User: A tryptophan sits in a loop of my target, an RcnB family protein from Sphingomonas rhizophila, among several other aromatic residues. What would suit that surface in a nanobody?

Target: MSRVFRETRRDMTVRDRWNSDWRNDRRYDWRRYRDYNRSLFYLGSYYDPFGYGYNRFQIGWSLWPSYYGQNYWINDPWQYRLPPAYGPYRWVRYWDDALLVNVYTGEVVDVLYSFFW

Starting nanobody: QVQLQESGGGLVQAGGSLRLSCAASGRTSSLKVMGWFRKAPGKEREFVAAIPLRGDSTYYADSVKGRFAFSRDNAKNTVYLQMNSLKPEDTAVYYCVATKNPFSIGTSENQYDYWGQGTQVTVSS

Predicted starting complex, target first:
């Protein structure tokens, strides 16, 4: 695991960071997909790891690790028509948002606000 | 307004230990994260460690991991930095810092609203 992450990081340093070009890919038209699959996007109660309420997390923030613990991971992004997260990145749930987080640094590199119900 | 008072600095031989304390006073109920920065001569201020005042996550700079232990006593509005296996490179003025923002680890100095006056730590060979 750590060796694979190190090699991925070195490659990503050369190419720089995640980008949002996936939003132009018709495979990942999650807004339309959600409109036809509303119950799938209802995840139920969210429990903040520190007991705080919602705050609009922004791209560029470095989160505390508690916010991207494995119990918050979206394990199958395709289920929601999100692109795969690879290397150091993981899609995580935060309230009704979907965040893409670098799990080595805690950096939020992409966000979908009000993605879930 | 929040005031931060550091204590516990001093002179110690390499390999030795010191415990820094930082007591917060004033409107402390708004504080969510406390931390330490340090400034060595000829260097920029450097992040050392941060602790959220809820939960049990603590974050350390790589240069101090395994040697420093950060803890809190919420009843006293005080945090402690136990510094072990000290090296001459640890010589610096250590600043206690605090912020009201609970969501982001503050590794940049501009993320902290409140700063103490600093306490000198000198590690001799």
């Amino acid at each position: 695991m750590s060796r694979v992450f190190r090699e991925t990081r070195r490659d990503m340093t050369v190419r720089d960071r995640w980008n949002s070009d996936w939003r132009n890919d018709r495979r990942y038209d999650w807004r339309r997909y959600r409109d036809y699959n509303r119950s799938l996007f209802y995840l139920g109660s969210y429990y903040d790891p520190f007991g705080y309420g919602y705050n609009r997390f922004q791209i560029g923030w470095s989160l505390w690790p508690s916010y991207y613990g494995q119990n918050y991971w979206i394990n199958d992004p395709w289920q929601y028509r999100l692109p795969p997260a690879y290397g150091p990145y993981r899609w995580v749930r935060y309230w009704d948002d979907a965040l893409l987080v670098n799990v080595y640094t805690g950096e939020v590199v992409d966000v979908l606000y009000s993605f879930f119900w | 307004q929040v005031q931060l008072q550091e204590s516990g600095g001093g002179l110690v031989q390499a390999g030795g230990s010191l415990r820094l304390s930082c007591a917060a006073s004033g409107r402390t109920s708004s504080l969510k994260v406390m931390g330490w920065f340090r400034k060595a001569p000829g260097k920029e201020r450097e992040f050392v460690a941060a602790i959220p005042l809820r939960g049990d996550s603590t974050y350390y700079a790589d240069s101090v991991k395994g040697r420093f232990a950060f803890s809190r006593d919420n009843a006293k509005n005080t945090v402690y930095l136990q510094m072990n296996s000290l090296k001459p490179e640890d010589t610096a003025v250590y600043y206690c810092v605090a912020t009201k923002n609970p969501f982001s680890i503050g590794t940049s100095e501009n993320q902290y609203d409140y700063w103490g006056q600093g306490t000198q730590v000198t590690v001799s060979s």

Reply: Every structure and binding effect here is a prediction from modelled interfaces, not a measurement. That tryptophan is the target's Trp64, with each chain numbered sequentially. The starting nanobody, the current lead for now, has no reliable placement on the target.

User: Is mutating the binder's alanine 50 to leucine and arginine 54 to tyrosine, both in CDR2, likely to hurt?

Reply: Yes, it likely hurts predicted binding. The pair adds bulk and removes a positive charge, but neither design docks convincingly, so contacts cannot explain the loss.

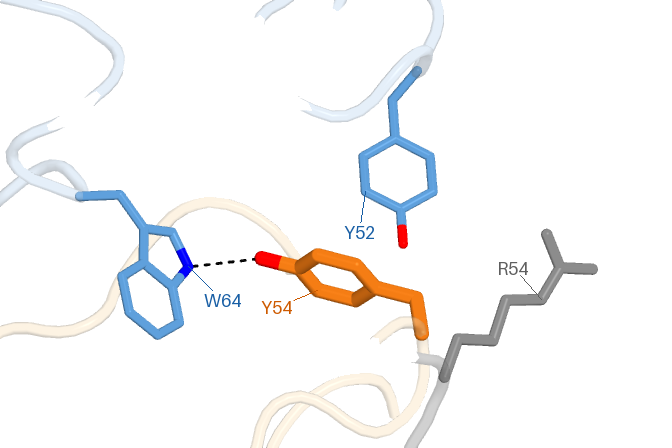
Arginine 54 to tyrosine, with the old binder laid onto the new pose: old side chain gray, new one orange, target Tyr52 and Trp64 blue. These views use one predicted model apiece and draw its polar contacts as dashes; the text follows the consensus of the predictions, so the two can differ.

User: Does isoleucine 105 to phenylalanine, in CDR3, outperform the current lead?

Reply: No, it is predicted to underperform. A branched side chain becomes a larger, flat ring, and the pose stays too uncertain to say why that matters.

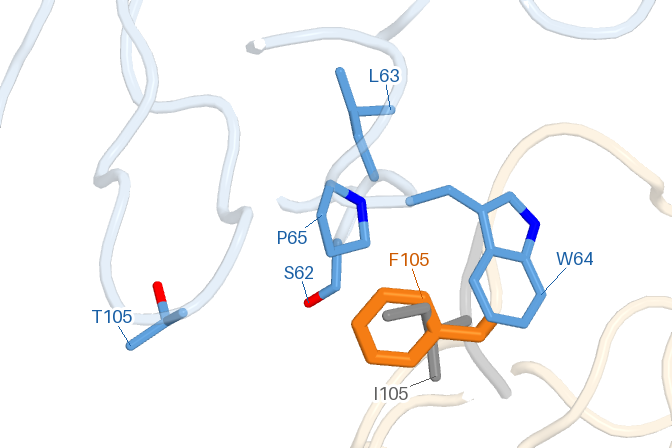
Isoleucine 105 to phenylalanine, near target Ser62, Leu63 and Trp64.

User: Are isoleucine 51 to proline in CDR2 and proline 102 to glutamate in CDR3 favourable?

Reply: No, the prediction is unfavourable. Adding or removing proline alters backbone freedom and might reshape either loop, though there is no dependable pose to check.

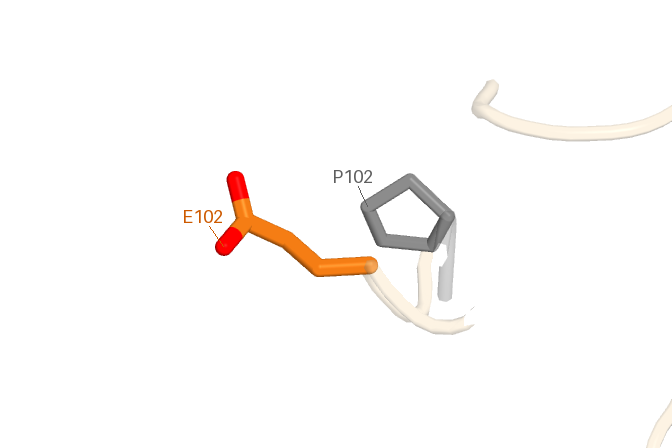
Proline 102 to glutamate, with the old binder laid onto the new pose and no target residue close enough to draw.

User: With arginine 54 to glycine and serine 57 to glutamate in CDR2, is binding kept, gained or lost?

Reply: It is expected to be kept. The loop becomes more negative without settling onto the target, and the starting design remains the current lead.

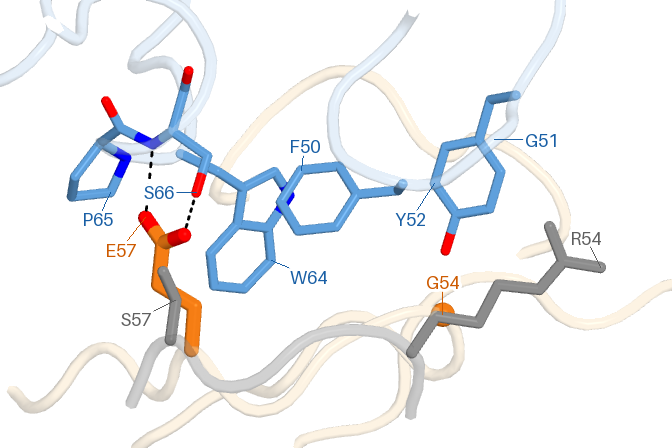
Arginine 54 to glycine and serine 57 to glutamate, near target Phe50, Tyr52 and Trp64.

User: True or false: valine 33 to threonine in CDR1 and proline 52 to asparagine in CDR2 change binding very little.

Reply: False; predicted binding improves, and both carry forward. A credible pose appears, with binder Asn52 resting against target Trp64 and binder Thr33 grazing it. Small polar side chains may suit a ring that offers both a flat face and a hydrogen-bonding NH, but this round cannot separate the mutations.

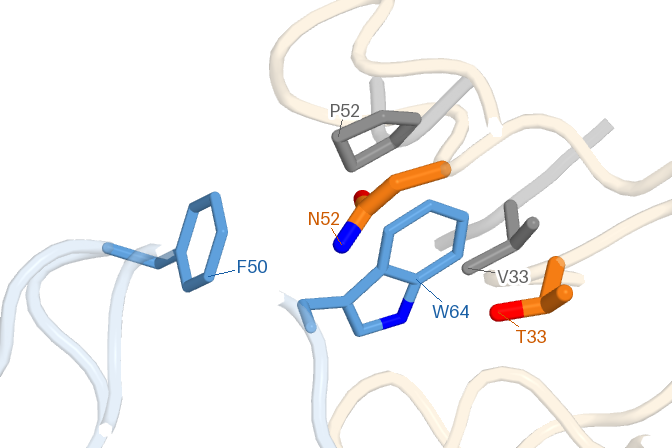
Valine 33 to threonine and proline 52 to asparagine, near target Phe50 and Trp64.

User: Is serine 104 to alanine with isoleucine 105 to phenylalanine, in CDR3, better, worse or the same?

Reply: Far worse, as modelled. In the current lead, Ser104 touches target Trp61 and hydrogen-bonds to the target's Ser62 backbone. Binder Ile105 pairs backbones with that serine and lies along target Ser62, Leu63 and Trp64. Changing both leaves no trustworthy pose, perhaps because this strand pairing is disturbed.

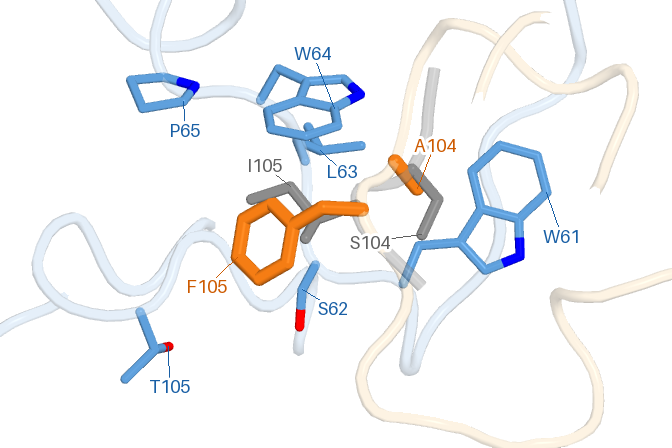
Serine 104 to alanine and isoleucine 105 to phenylalanine, near target Trp61, Ser62 and Trp64.

User: Is leucine 53 to tryptophan in CDR2, with isoleucine 105 to phenylalanine, likely to hurt?

Reply: No, it is predicted to help, and both join the current lead. Binder Leu53 has no steady contact, whereas Trp53 reaches target Tyr52. Binder Phe105 keeps the backbone bond and contacts with target Ser62 and Trp64, while target Leu63 now meets binder Ser104 instead. Binder Arg54 loses target Tyr52 and its bond to the target's Phe50 backbone, and binder Pro102 loses its backbone bond to target Trp64. The new aromatic contact may outweigh these losses, though the tryptophan is not tested alone.

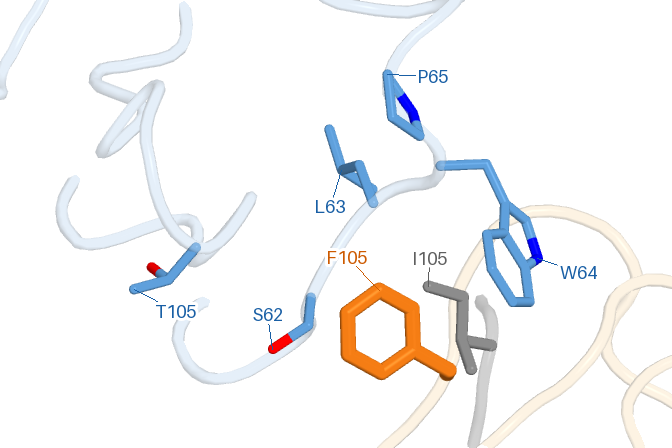
Isoleucine 105 to phenylalanine, beside target Ser62, Leu63 and Trp64.

User: Does proline 102 to phenylalanine with phenylalanine 105 to lysine outperform the current lead?

Reply: No, it is computed to underperform by a wide margin. Binder Pro102 sits against target Tyr52, and binder Phe105 against target Ser62 and Trp64; the variant cannot be placed reliably. Loosening CDR3 or putting a charge in place of a nonpolar side chain could be responsible.

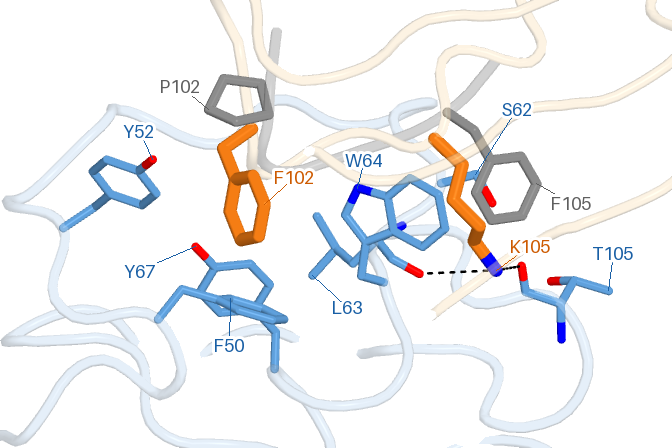
Proline 102 to phenylalanine and phenylalanine 105 to lysine, near target Tyr52, Ser62 and Trp64.

User: Are serine 57 to alanine and threonine 58 to glutamate favourable in CDR2?

Reply: No, they are predicted to be unfavourable. Before and after, binder position 57 leans on target Trp64 and position 58 only brushes it. Elsewhere, binder Ser104 loses target Leu63, while binder Arg54, Pro102 and Ser104 gain hydrogen bonds. These contacts do not readily explain the decline.

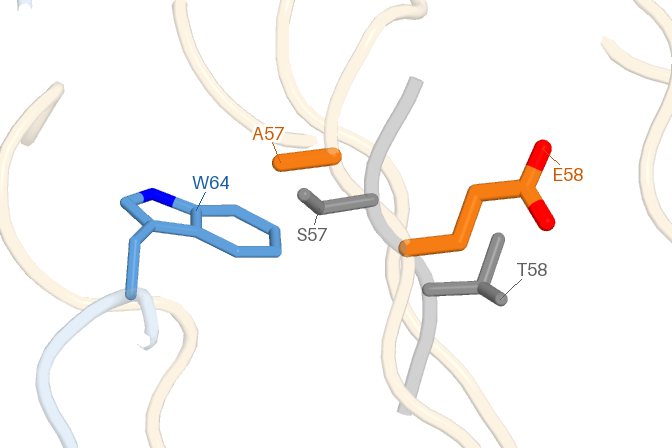
Serine 57 to alanine and threonine 58 to glutamate, near target Trp64.

User: With isoleucine 51 to valine and arginine 54 to glycine, is binding kept, gained or lost?

Reply: A large loss is expected. Binder Ile51 skims target Trp64 and binder Arg54 lies against target Phe50, but the variant has no settled pose. Glycine removes that long side chain and loosens CDR2. This may matter only once an interface has formed, since the earlier pair containing it is neutral; the valine could also contribute.

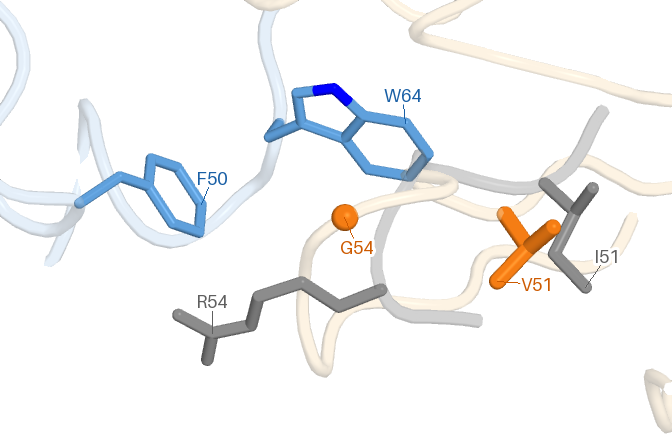
Isoleucine 51 to valine and arginine 54 to glycine, near target Phe50 and Trp64.

User: True or false: threonine 107 to arginine and glutamine 111 to phenylalanine, in CDR3, change binding very little.

Reply: False; modelled binding improves greatly, and both are kept. Binder Thr107 has no stable partner, whereas Arg107 hydrogen-bonds to target Ser62. Binder Gln111 hardly reaches target Gly60 and Trp61, whereas Phe111 settles against that tryptophan. Longer polar reach and contact between rings could each contribute.

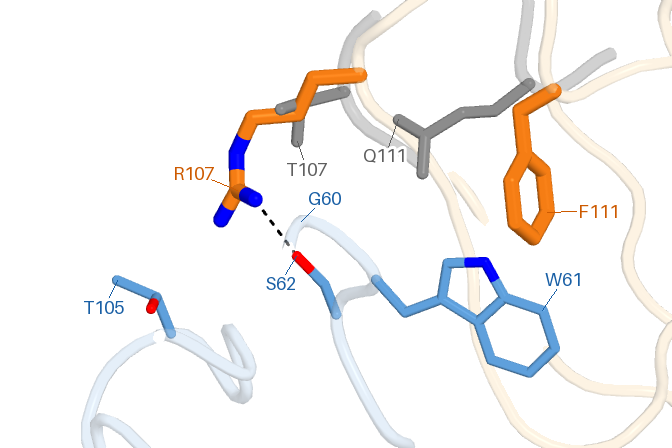
Threonine 107 to arginine and glutamine 111 to phenylalanine, near target Gly60, Trp61 and Ser62.

User: Is tryptophan 53 to threonine, with phenylalanine 103 to tyrosine in CDR3, better, worse or the same?

Reply: Worse, by prediction. Binder Trp53 covers target Phe50 and Tyr52, while threonine makes no lasting contact, and binder Ala50 also loses target Trp64. Binder Tyr103 keeps phenylalanine's place among target Tyr52, Asn55, Phe57, Trp61 and Tyr67, adding a hydrogen bond to the target's Gly53 backbone. That bond apparently cannot make up for the lost packing.

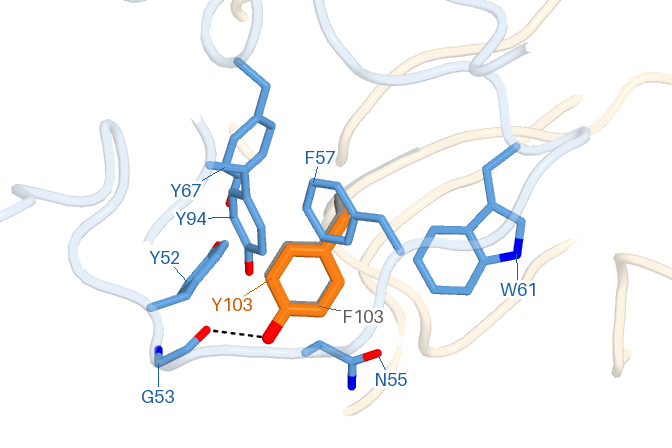
Phenylalanine 103 to tyrosine, among target Tyr52, Gly53, Phe57, Trp61 and Tyr67.

User: Are tryptophan 53 to tyrosine and phenylalanine 105 to valine likely to hurt?

Reply: Yes, predicted binding falls sharply. Binder Tyr53 loses target Phe50 and only grazes target Tyr52, while binder Val105 keeps phenylalanine's partners. Binder Ala50 loses target Trp64, and binder Ser104 loses its packing with target Trp61 and Leu63, although CDR3 gains hydrogen bonds. Both side chains shrink, suggesting again that covering this surface matters more than extra polar bonds.

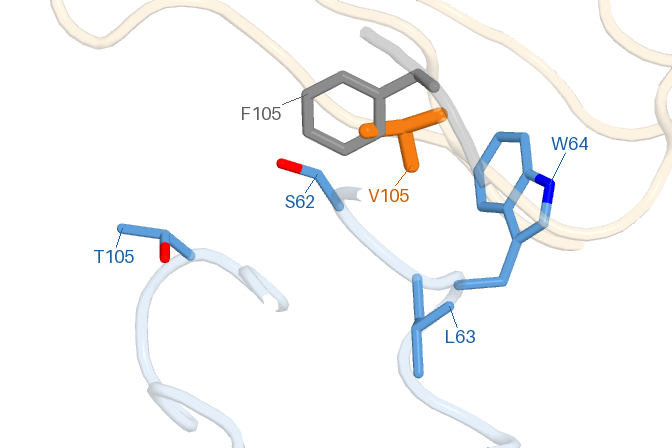
Phenylalanine 105 to valine, near target Ser62, Leu63 and Trp64.

User: Does tyrosine 59 to leucine in CDR2, with phenylalanine 111 to tyrosine, outperform the current lead?

Reply: No, it is predicted to fall far short. Binder Tyr59 lightly touches target Trp64, Tyr104 and Thr105, and binder Phe111 rests on target Trp61; the variant has no credible placement. The new hydroxyl may fit poorly, or binder Tyr59 may support its own loop, but the cause is unresolved.

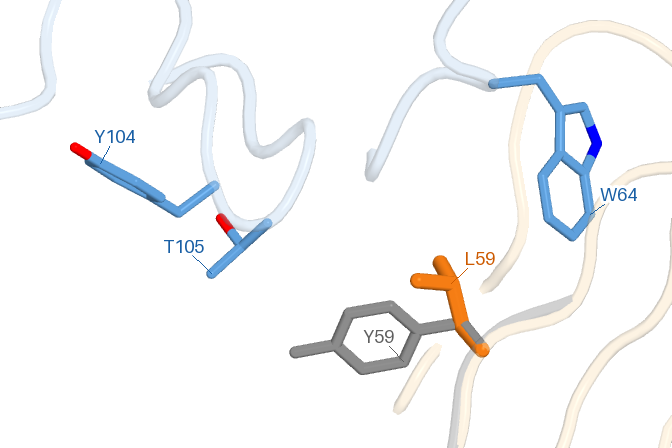
Tyrosine 59 to leucine, with the variant laid onto the earlier design's pose, near target Trp64, Tyr104 and Thr105.

User: Is serine 104 to alanine favourable by itself?

Reply: Yes, it is predicted to be favourable, and it carries forward. Both side chains contact target Trp61 and Leu63, so dropping the hydroxyl plausibly suits these nonpolar neighbours. The current lead now contains both Ala104 and Phe105, a pair that fares far worse in an earlier round. There the serine has a hydrogen bond to lose and binder Trp53, Arg107 and Phe111 are absent, so context seems decisive.

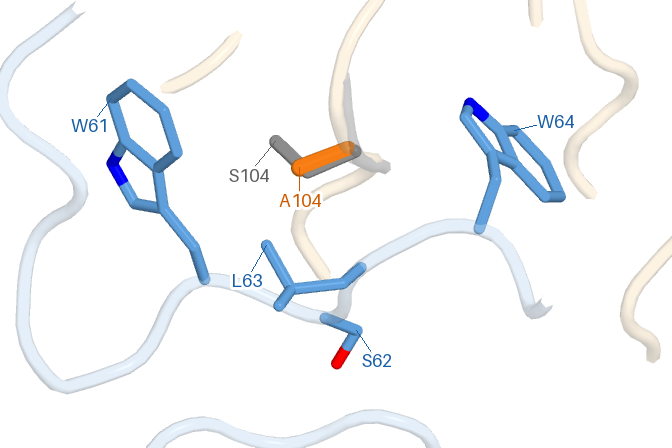
Serine 104 to alanine, near target Trp61, Ser62 and Leu63.

User: With threonine 58 to methionine and arginine 107 to histidine, is binding kept, gained or lost?

Reply: It is expected to be kept, and the current lead stands. Binder position 58 brushes target Trp64 either way. Binder Arg107 now only skims target Thr105, and histidine only skims target Ser62, suggesting that the arginine's earlier hydrogen bond is dispensable.

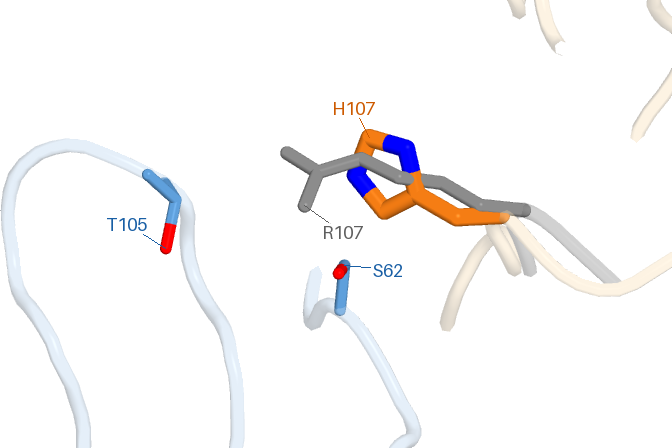
Arginine 107 to histidine, near target Ser62 and Thr105.

User: True or false: isoleucine 51 to threonine changes binding very little.

Reply: True, as computed, so the current lead keeps isoleucine. Both branched side chains scarcely meet target Trp64, which may be why the added polarity makes little difference.

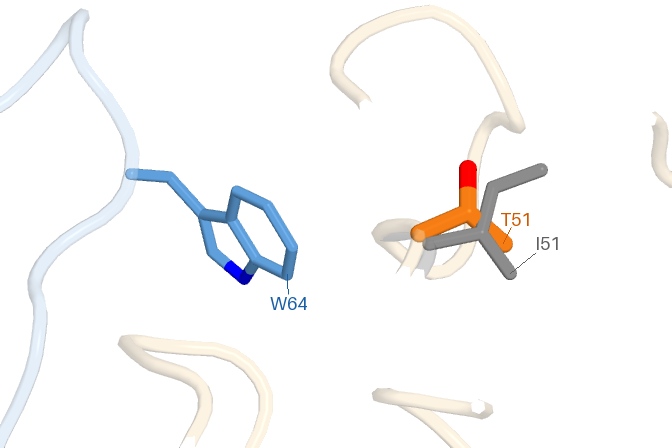
Isoleucine 51 to threonine, near target Trp64.

User: Is asparagine 52 to arginine with threonine 58 to isoleucine better, worse or the same?

Reply: Worse, in the prediction. Binder Arg52 keeps asparagine's contact with target Trp64 and also reaches target Phe50, while binder position 58 stays marginal. However, binder Trp53 loses target Phe50 and Tyr52, and binder Thr33 loses the hydrogen bond it now makes to target Trp64. The long arginine may displace its neighbours.

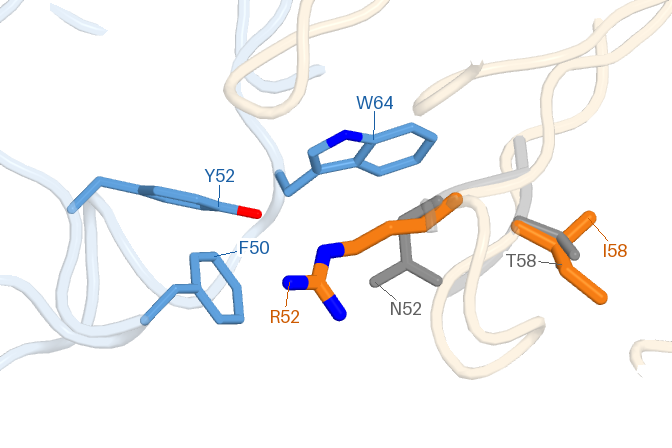
Asparagine 52 to arginine and threonine 58 to isoleucine, near target Phe50, Tyr52 and Trp64.

User: Which design is best overall?

Reply: The one combining valine 33 to threonine, proline 52 to asparagine, leucine 53 to tryptophan, serine 104 to alanine, isoleucine 105 to phenylalanine, threonine 107 to arginine and glutamine 111 to phenylalanine. Its interface is confidently modelled, and its predicted binding is far better than the starting nanobody's.

Its sequence: QVQLQESGGGLVQAGGSLRLSCAASGRTSSLKTMGWFRKAPGKEREFVAAINWRGDSTYYADSVKGRFAFSRDNAKNTVYLQMNSLKPEDTAVYYCVATKNPFAFGRSENFYDYWGQGTQVTVSS

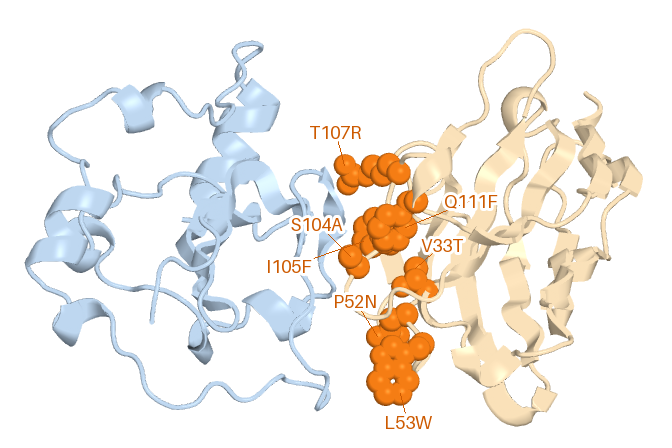
The whole final complex, target pale blue and binder pale orange, with side chains that differ from the start as orange spheres.

User: What does this target want from a binder?

Reply: The predictions favour aromatic packing around a paired backbone. In CDR3, Phe103 sits among target Tyr52, Phe57, Trp61 and Tyr67, and the backbones of binder Phe103 and Phe105 bond to target Trp64 and Ser62 respectively. The target's Trp61 is met by a small nonpolar side chain at binder position 104 and a phenyl ring at 111.

In the other loops, they favour compact polar residues at binder positions 33, 52 and 57 around target Trp64, a large ring at binder position 53 over target Phe50 and Tyr52, and keeping binder Arg54 alongside. Binder positions 51, 58 and 107 tolerate some substitutions.

They argue against shrinking binder Trp53, lengthening Asn52, putting charge at 105, or replacing Pro102 or Tyr59, although each warning comes from paired mutations. Above all, they disfavour trading aromatic packing for extra hydrogen bonds.